The starting design, a 91-residue minibinder, lays its strands across a DUF3263 domain-containing protein from Ilumatobacteraceae.

Target: MLSERHAAMLDFERSWWSNEEPRDQVVRARFQCSPEEYHAELAAVLADPDALGHDPLVVRRLKRLRLRARKLRIDRDATAGSGDTGPA

Starting design: SRLHYRFSPLVSATAREEGGLWLVVVRAKKREILERLEARLLAFTAEYMPSAQFPGALPKGESYLVGFTVRPRNLDRFIAEIRRSVRRVEQ

Folding the sequences together gives this model.
């Protein structure tokens, strides 16, 4: 079973975008950590098998978002110096 | 800062900066309208804006919301696609 803190992190991820407060501001106030520390802890939450039991839709979405972000960084690095921007 | 868009009596959006991206929240007063918009915008971003992300969709009050994050250089084109999609789904 997830801790109350980790369950609250998943509940926050489900709905944060729908509220007007800036994400990092809420992270600092509600979870008492920096956004960087929160990001690392969230990765650990997603690796916990109990996370799926708490909110399978959020967990699957977050895993896809993190994989897509990693792929886009790899693709951007692979296209650095490509001909679409032209040689300088 | 925050930008506001009205597309129809039933559909509006806000856009705000969030972590170096623009978070665009589309609001519709009817669930079926939002579902059609969501499907169209997911398909559009998959083809033309692969960096866009989809944090979710949910009901809020009497409305229905869907969120997307887009790069700043894509904001104007994304808003234009929302406007085009609203015309199509409300026909």
């Amino acid at each position: 079973m997830l801790s109350e803190r980790h369950a609250a992190m998943l509940d926050f991820e489900r709905s944060w975008w729908s509220n007007e407060e800036p994400r990092d501001q809420v992270v600092r106030a509600r979870f008492q950590c920096s956004p960087e520390e929160y990001h690392a802890e969230l990765a650990a939450v997603l690796a916990d098998p109990d996370a799926l039991g708490h909110d399978p839709l959020v967990v699957r979405r977050l895993k896809r978002l993190r994989l897509r972000a990693r792929k886009l960084r790899i693709d951007r690095d692979a296209t650095a110096g490509s001909g679409d921007t032209g040689p300088a | 800062s925050r930008l506001h868009y009205r597309f129809s009596p039933l559909v509006s959006a806000t856009a705000r900066e969030e972590g170096g991206l623009w978070l665009v929240v589309v609001r519709a007063k009817k669930r079926e309208i939002l579902e059609r918009l969501e499907a169209r915008l997911l398909a559009f971003t998959a083809e033309y804006m692969p960096s866009a992300q989809f944090p979710g969709a949910l009901p809020k009050g009497e409305s229905y919301l869907v969120g997307f994050t887009v790069r700043p250089r894509n904001l104007d084109r994304f808003i234009a696609e929302i406007r085009r999609s609203v015309r199509r789904v409300e026909q």

Binder Leu23, Val25, Pro55, Leu58 and Leu65 surround target Trp17, while binder Arg2, Arg16, Glu18 and Lys60 make polar contacts along target residues 18–23. All structures and binding effects here are computed, not measured, and may be mistaken. Each variant is built from, and compared with, the best design so far, called the working design.

## Variant 1: R16N

Binder Arg16, on strand 2, hydrogen-bonds to the target's Asn19 backbone and rests against its Glu20. R16N is predicted to weaken binding greatly. No reliable pose emerges; asparagine is probably too short to reach this loop.

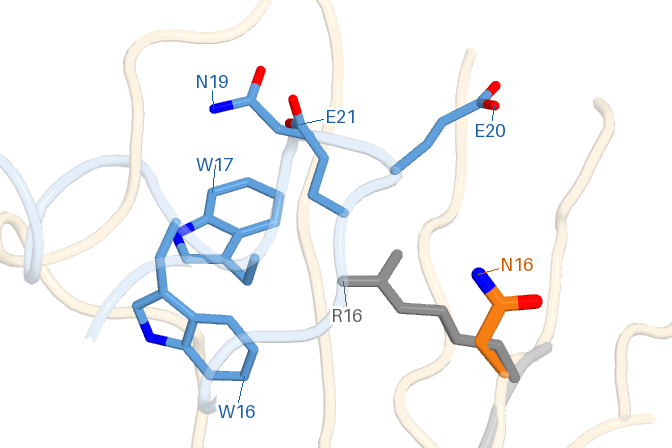
R16N overlaid on the earlier pose near target Trp17, Asn19 and Glu20, with the old side chain gray, the new orange and target residues blue. Dashes in these pictures mark polar contacts in a single prediction; the description keeps to bonds found in a majority of the models.

## Variant 2: E18L/M49Y/A52R

Binder Glu18 touches target Trp16, Pro22 and Arg23, hydrogen-bonding to the Arg23 backbone; binder loop residues Met49 and Ala52 graze target Arg68. E18L/M49Y/A52R is far inferior by the score. Its placement is uncertain, and no single edit can be blamed.

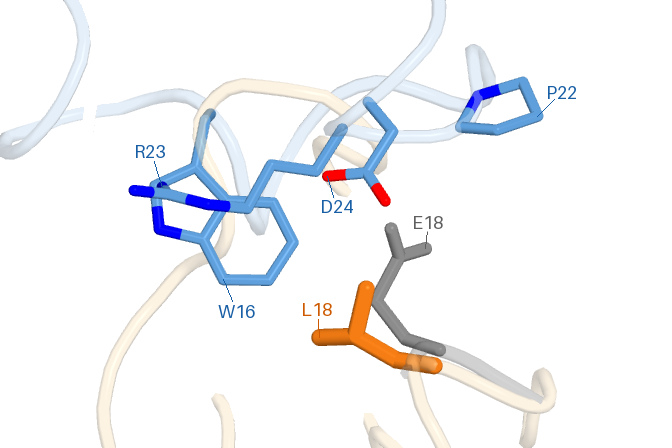
E18L overlaid on the earlier pose, near target Trp16, Pro22 and Arg23.

## Variant 3: E18M

E18M changes only the strand 2 glutamate that bonds to target Arg23. It is predicted to be very harmful. The pose is unresolved, plausibly because methionine cannot replace a carboxylate as a hydrogen-bond acceptor.

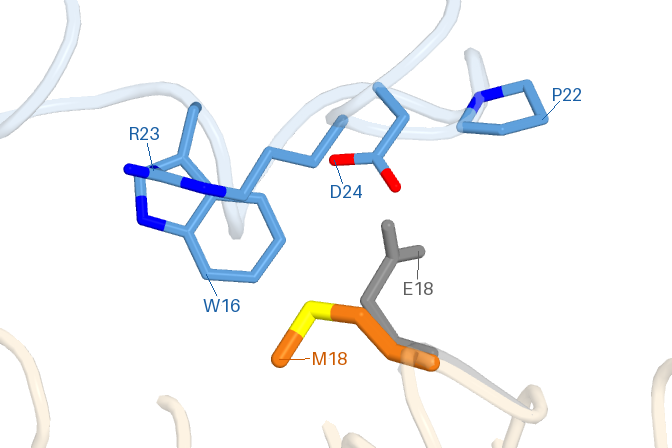
E18M overlaid on the earlier pose, beside target Pro22 and Arg23.

## Variant 4: L23M

Binder Leu23, on strand 3, lies against target Trp16 and Trp17. With L23M, the design is predicted to bind much more weakly. No dependable pose results, suggesting that these rings need a particular shape as well as hydrophobicity.

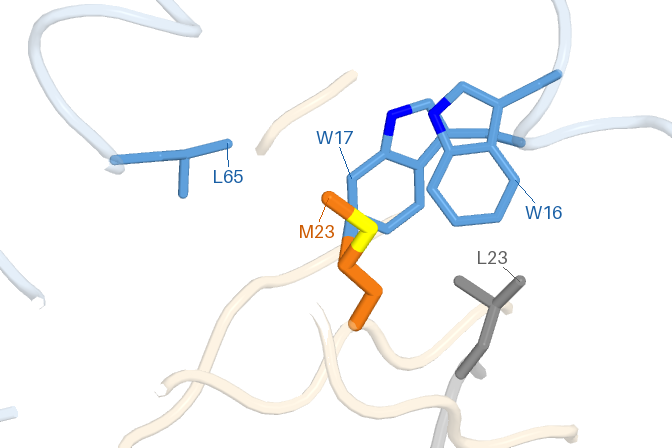
L23M beside target Trp16 and Trp17.

## Variant 5: P55I

P55I replaces a strand 4 proline that touches target Trp17. It is predicted to strengthen binding and is carried forward. Ile55 keeps that contact, reaches target Leu65 and hydrogen-bonds through its backbone to target Arg61. A β-branched residue probably suits the strand better than proline.

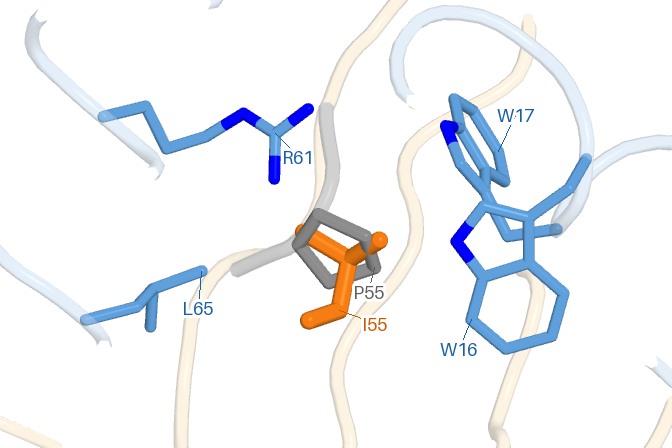
P55I among target Trp17, Arg61 and Leu65.

## Variant 6: S51M/F54Y/L65Q

Binder Ser51 hydrogen-bonds to target Asp84, binder Phe54 meets target Arg61, and binder Leu65 covers target Trp17 and Ser18. S51M/F54Y/L65Q is predicted to weaken binding sharply. Met51 trades Asp84 for target Arg68 and Leu72, Tyr54 bonds through its backbone to Arg61, and Gln65 retains only Trp17. Lost serine bonds or added polarity beside tryptophan may contribute.

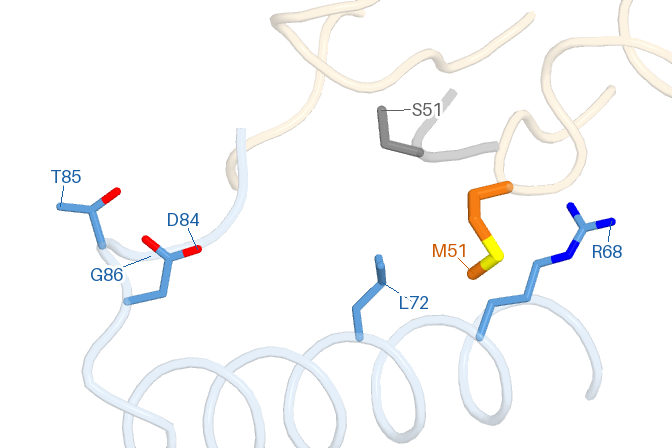
S51M with target Arg68, Leu72 and Asp84.

## Variant 7: R2H/E18Q/L23M

R2H/E18Q/L23M alters the binder's salt bridge to target Glu20 and its contacts with target Arg23 and both tryptophans. The variant is much inferior by the score and has no trustworthy pose. L23M, damaging alone, could suffice to explain this.

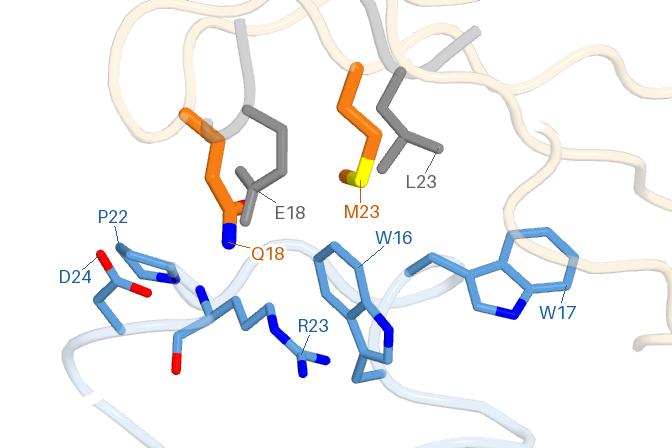
E18Q/L23M near target Trp16, Trp17 and Arg23.

## Variant 8: L21I/L23H/R71Q

Binder Leu21 has no lasting contact, Leu23 meets the target's tryptophans, and Arg71 bonds to the target's Thr85 backbone. L21I/L23H/R71Q is predicted to be very harmful. Its pose is uncertain; polar histidine may suit position 23 poorly, though its effect is not isolated.

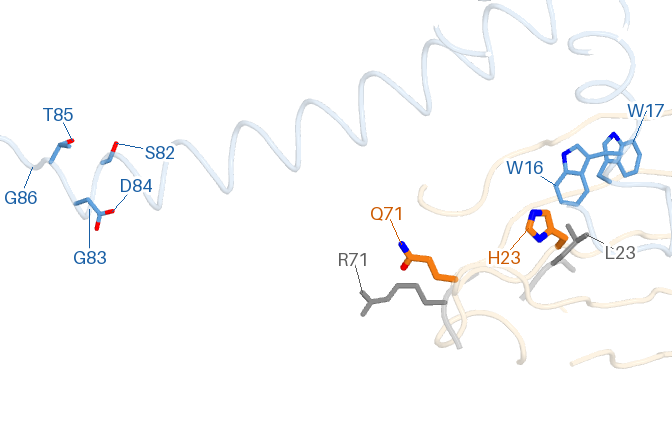
L23H/R71Q with target Trp16, Trp17 and Thr85.

## Variant 9: R16K/Q53E/G56I

Binder Arg16 now bonds to the backbones of target Asn19 and Glu21, Gln53 contacts target Leu65 and Arg68, and Gly56 skims target Trp17 and Arg61. Far weaker binding is predicted for R16K/Q53E/G56I. With no reliable pose, shorter reach at 16 and crowding at 56 remain conjectures.

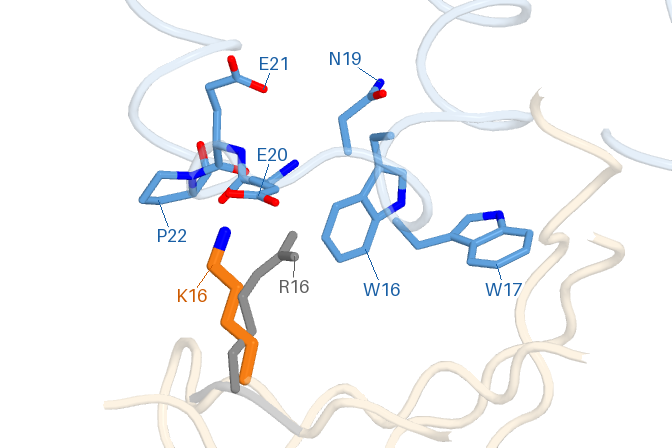
R16K overlaid on the earlier pose, near target Asn19, Glu20 and Glu21.

## Variant 10: L23V

L23V shortens the binder leucine that touches target Trp16 and Trp17. It is predicted to weaken binding, so leucine stays. Val23 reaches only Trp16, which binder Glu18 no longer touches. In this setting, valine seems to leave the rings less well covered.

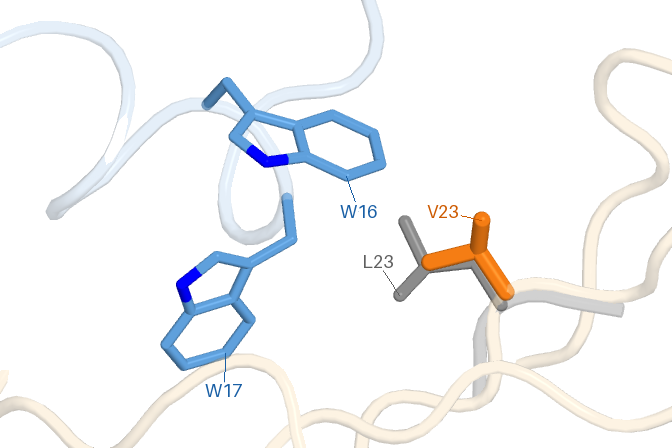
L23V beside target Trp16 and Trp17.

## Variant 11: L21N/I55H/L58I

Binder Leu21 lacks a steady partner, Ile55 contacts target Trp17, Arg61 and Leu65, and Leu58 touches target Ser15, Trp17 and Ser18. L21N/I55H/L58I is superior by the score and becomes the working design.

His55 lies against Trp17, with backbone hydrogen bonds to it and Arg61, while Ile58 keeps Ser15 and Trp17. Binder Asn21, Ser51 and Gln53 engage the target's terminal Ala88. The added bonds may explain the gain, which belongs to the edits jointly.

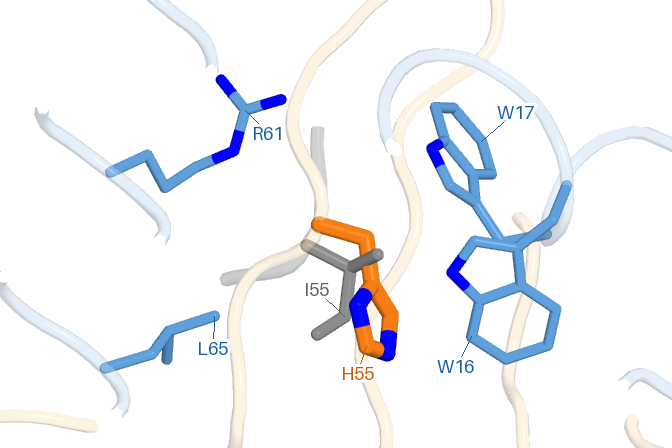
I55H among target Trp17, Arg61 and Leu65.

## Variant 12: G56E/K60S/R71Y

Binder Gly56 sits near target Trp17, Lys60 hydrogen-bonds to target Ser18 and Asn19, and Arg71 contacts target Thr85 and Ala88. G56E/K60S/R71Y is predicted to weaken binding greatly. Glu56 touches target Leu57, but Ser60 and Tyr71 have no steady partners. Lost hydrogen bonds and bulk at 56 are both plausible causes.

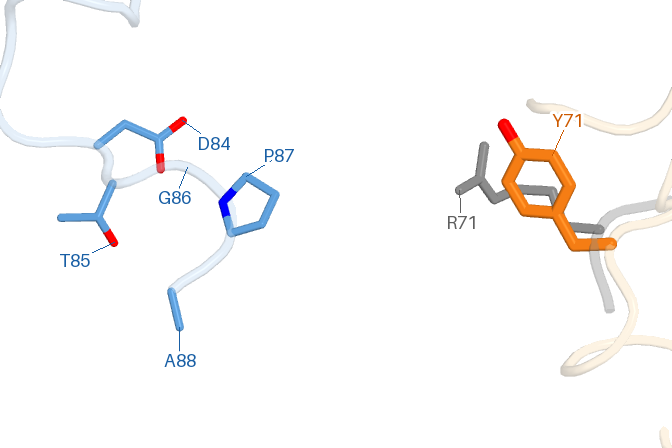
R71Y near target Thr85 and Ala88.

## Variant 13: G56Q

G56Q adds a side chain where strand 4 brushes target Trp17 and Arg61. The edit is predicted to be very harmful. Gln56 only grazes Trp17, and binder Ser51 and Gln53 lose contacts with target Ala88. Glycine may permit a fit that larger residues disturb.

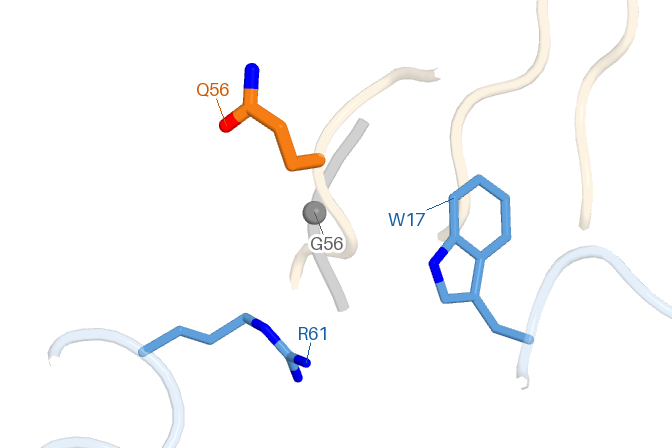
G56Q beside target Trp17 and Arg61.

## Variant 14: T45K/Q53E/H55P

Binder Thr45, in helix 1, grazes target Arg68; Gln53 touches target Leu65 and Ala88; His55 bonds to target Trp17 and Arg61. T45K/Q53E/H55P is predicted to bind far more weakly. No convincing pose appears. Proline's missing backbone NH could matter, as could the new charge at 53.

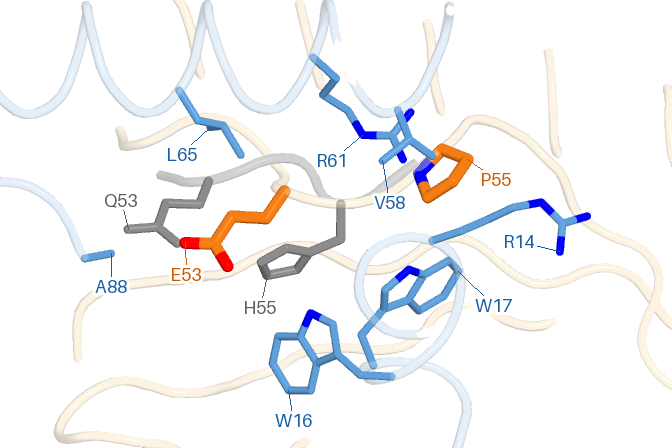
Q53E/H55P overlaid on the earlier pose, near target Trp17, Arg61, Leu65 and Ala88.

## Variant 15: V86A

V86A trims a binder helix 2 residue with no steady target contact. It is predicted to be harmless but offers no gain and is not kept. Ala86 also stays off the interface, which probably explains this.

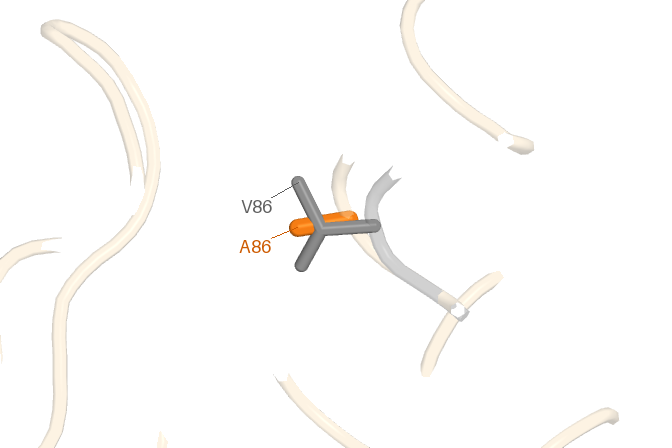
V86A, with no target residue close enough to draw.

## Variant 16: E18D/L23V/A57N

Binder Glu18 contacts target Trp16 and Arg23, Leu23 meets both target tryptophans, and Ala57 skims target Trp17. E18D/L23V/A57N is predicted to bind more tightly and is carried forward.

Asp18 preserves the Arg23 backbone bond and touches target Pro22, while Asn57 remains marginal. Binder Val23 and His55 each reach both tryptophans. Since L23V alone was unfavorable earlier, valine's fit probably depends on neighbors changed here or in variant 11.

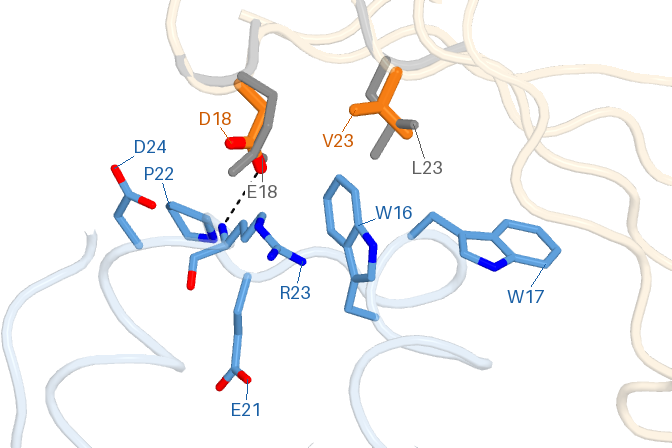
E18D/L23V with target Trp16, Trp17, Pro22 and Arg23.

## Variant 17: V23T/S51G/L65F

Binder Val23 and Leu65 both touch target Trp17, and Ser51 bonds to target Asp84. By the score, V23T/S51G/L65F is far inferior. Phe65 keeps Trp17, but Thr23 scarcely reaches it and Gly51 loses Asp84. A hydroxyl added beside the rings and another removed from the loop may both be costly.

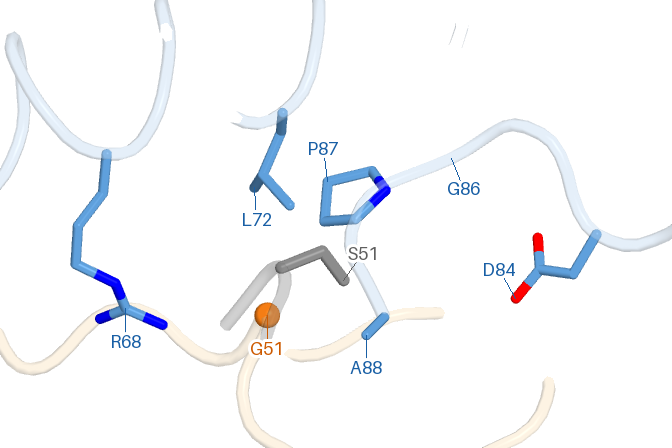
S51G near target Arg68, Asp84 and Ala88.

## Variant 18: R16F/G67L/N74H

Binder Arg16 bonds to target Asn19, Gly67 brushes target Trp17, and Asn74 bonds to target Asp84. R16F/G67L/N74H is predicted to weaken binding severely. The pose is unresolved; losing arginine's hydrogen bond is one likely cause, consistent with R16N.

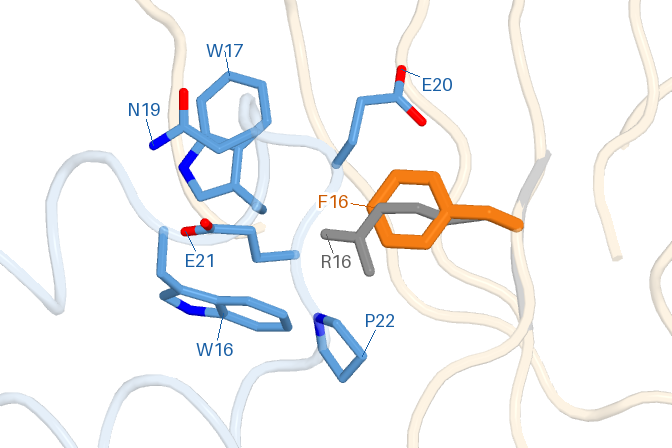
R16F overlaid on the earlier pose, beside target Asn19 and Glu20.

## Variant 19: M49L/I58L/R71Y

Binder Ile58 rests on target Trp17, while loop residues Met49 and Arg71 graze the target's tail. M49L/I58L/R71Y is predicted to leave binding about unchanged and is not adopted. Leu49 stays peripheral, Leu58 adds target Arg14 and Ser15, and Tyr71 meets target Gly86 and Pro87. Lost contacts with target Ala88 may offset these gains.

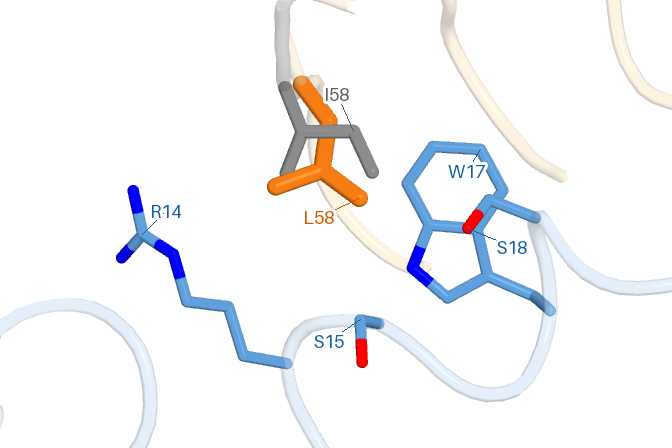
I58L beside target Arg14, Ser15 and Trp17.

## The design and its interface

The best design overall is variant 16, which carries E18D/L21N/L23V/P55H/A57N/L58I relative to the start. It is predicted to bind far more tightly, with a confidently modelled interface.

Final design: SRLHYRFSPLVSATAREDGGNWVVVVRAKKREILERLEARLLAFTAEYMPSAQFHGNIPKGESYLVGFTVRPRNLDRFIAEIRRSVRRVEQ

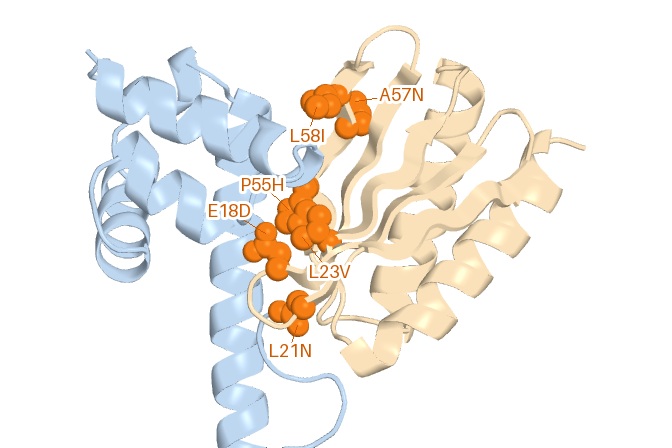
The final complex, with the target pale blue, the binder pale orange and side chains that differ from the start as orange spheres.

The predictions favor a closely fitted, mostly hydrophobic patch around target Trp16 and Trp17, formed by binder positions 23, 25, 55, 58 and 65. Position 23 suits leucine or, with suitable neighbors, valine. Position 55 fares better with isoleucine or histidine than proline, and 58 accepts leucine or isoleucine.

Around this patch, they favor polar partners for the target's backbone: arginine at binder position 16 for target Asn19, and a carboxylate at 18 for target Arg23. Binder Arg2, Ser51, Gln53, Lys60 and Asn74 also appear worth keeping, although each was changed only alongside other edits. The predictions argue against methionine or polar residues at 23, uncharged replacements at 18, and large side chains in place of binder Gly56.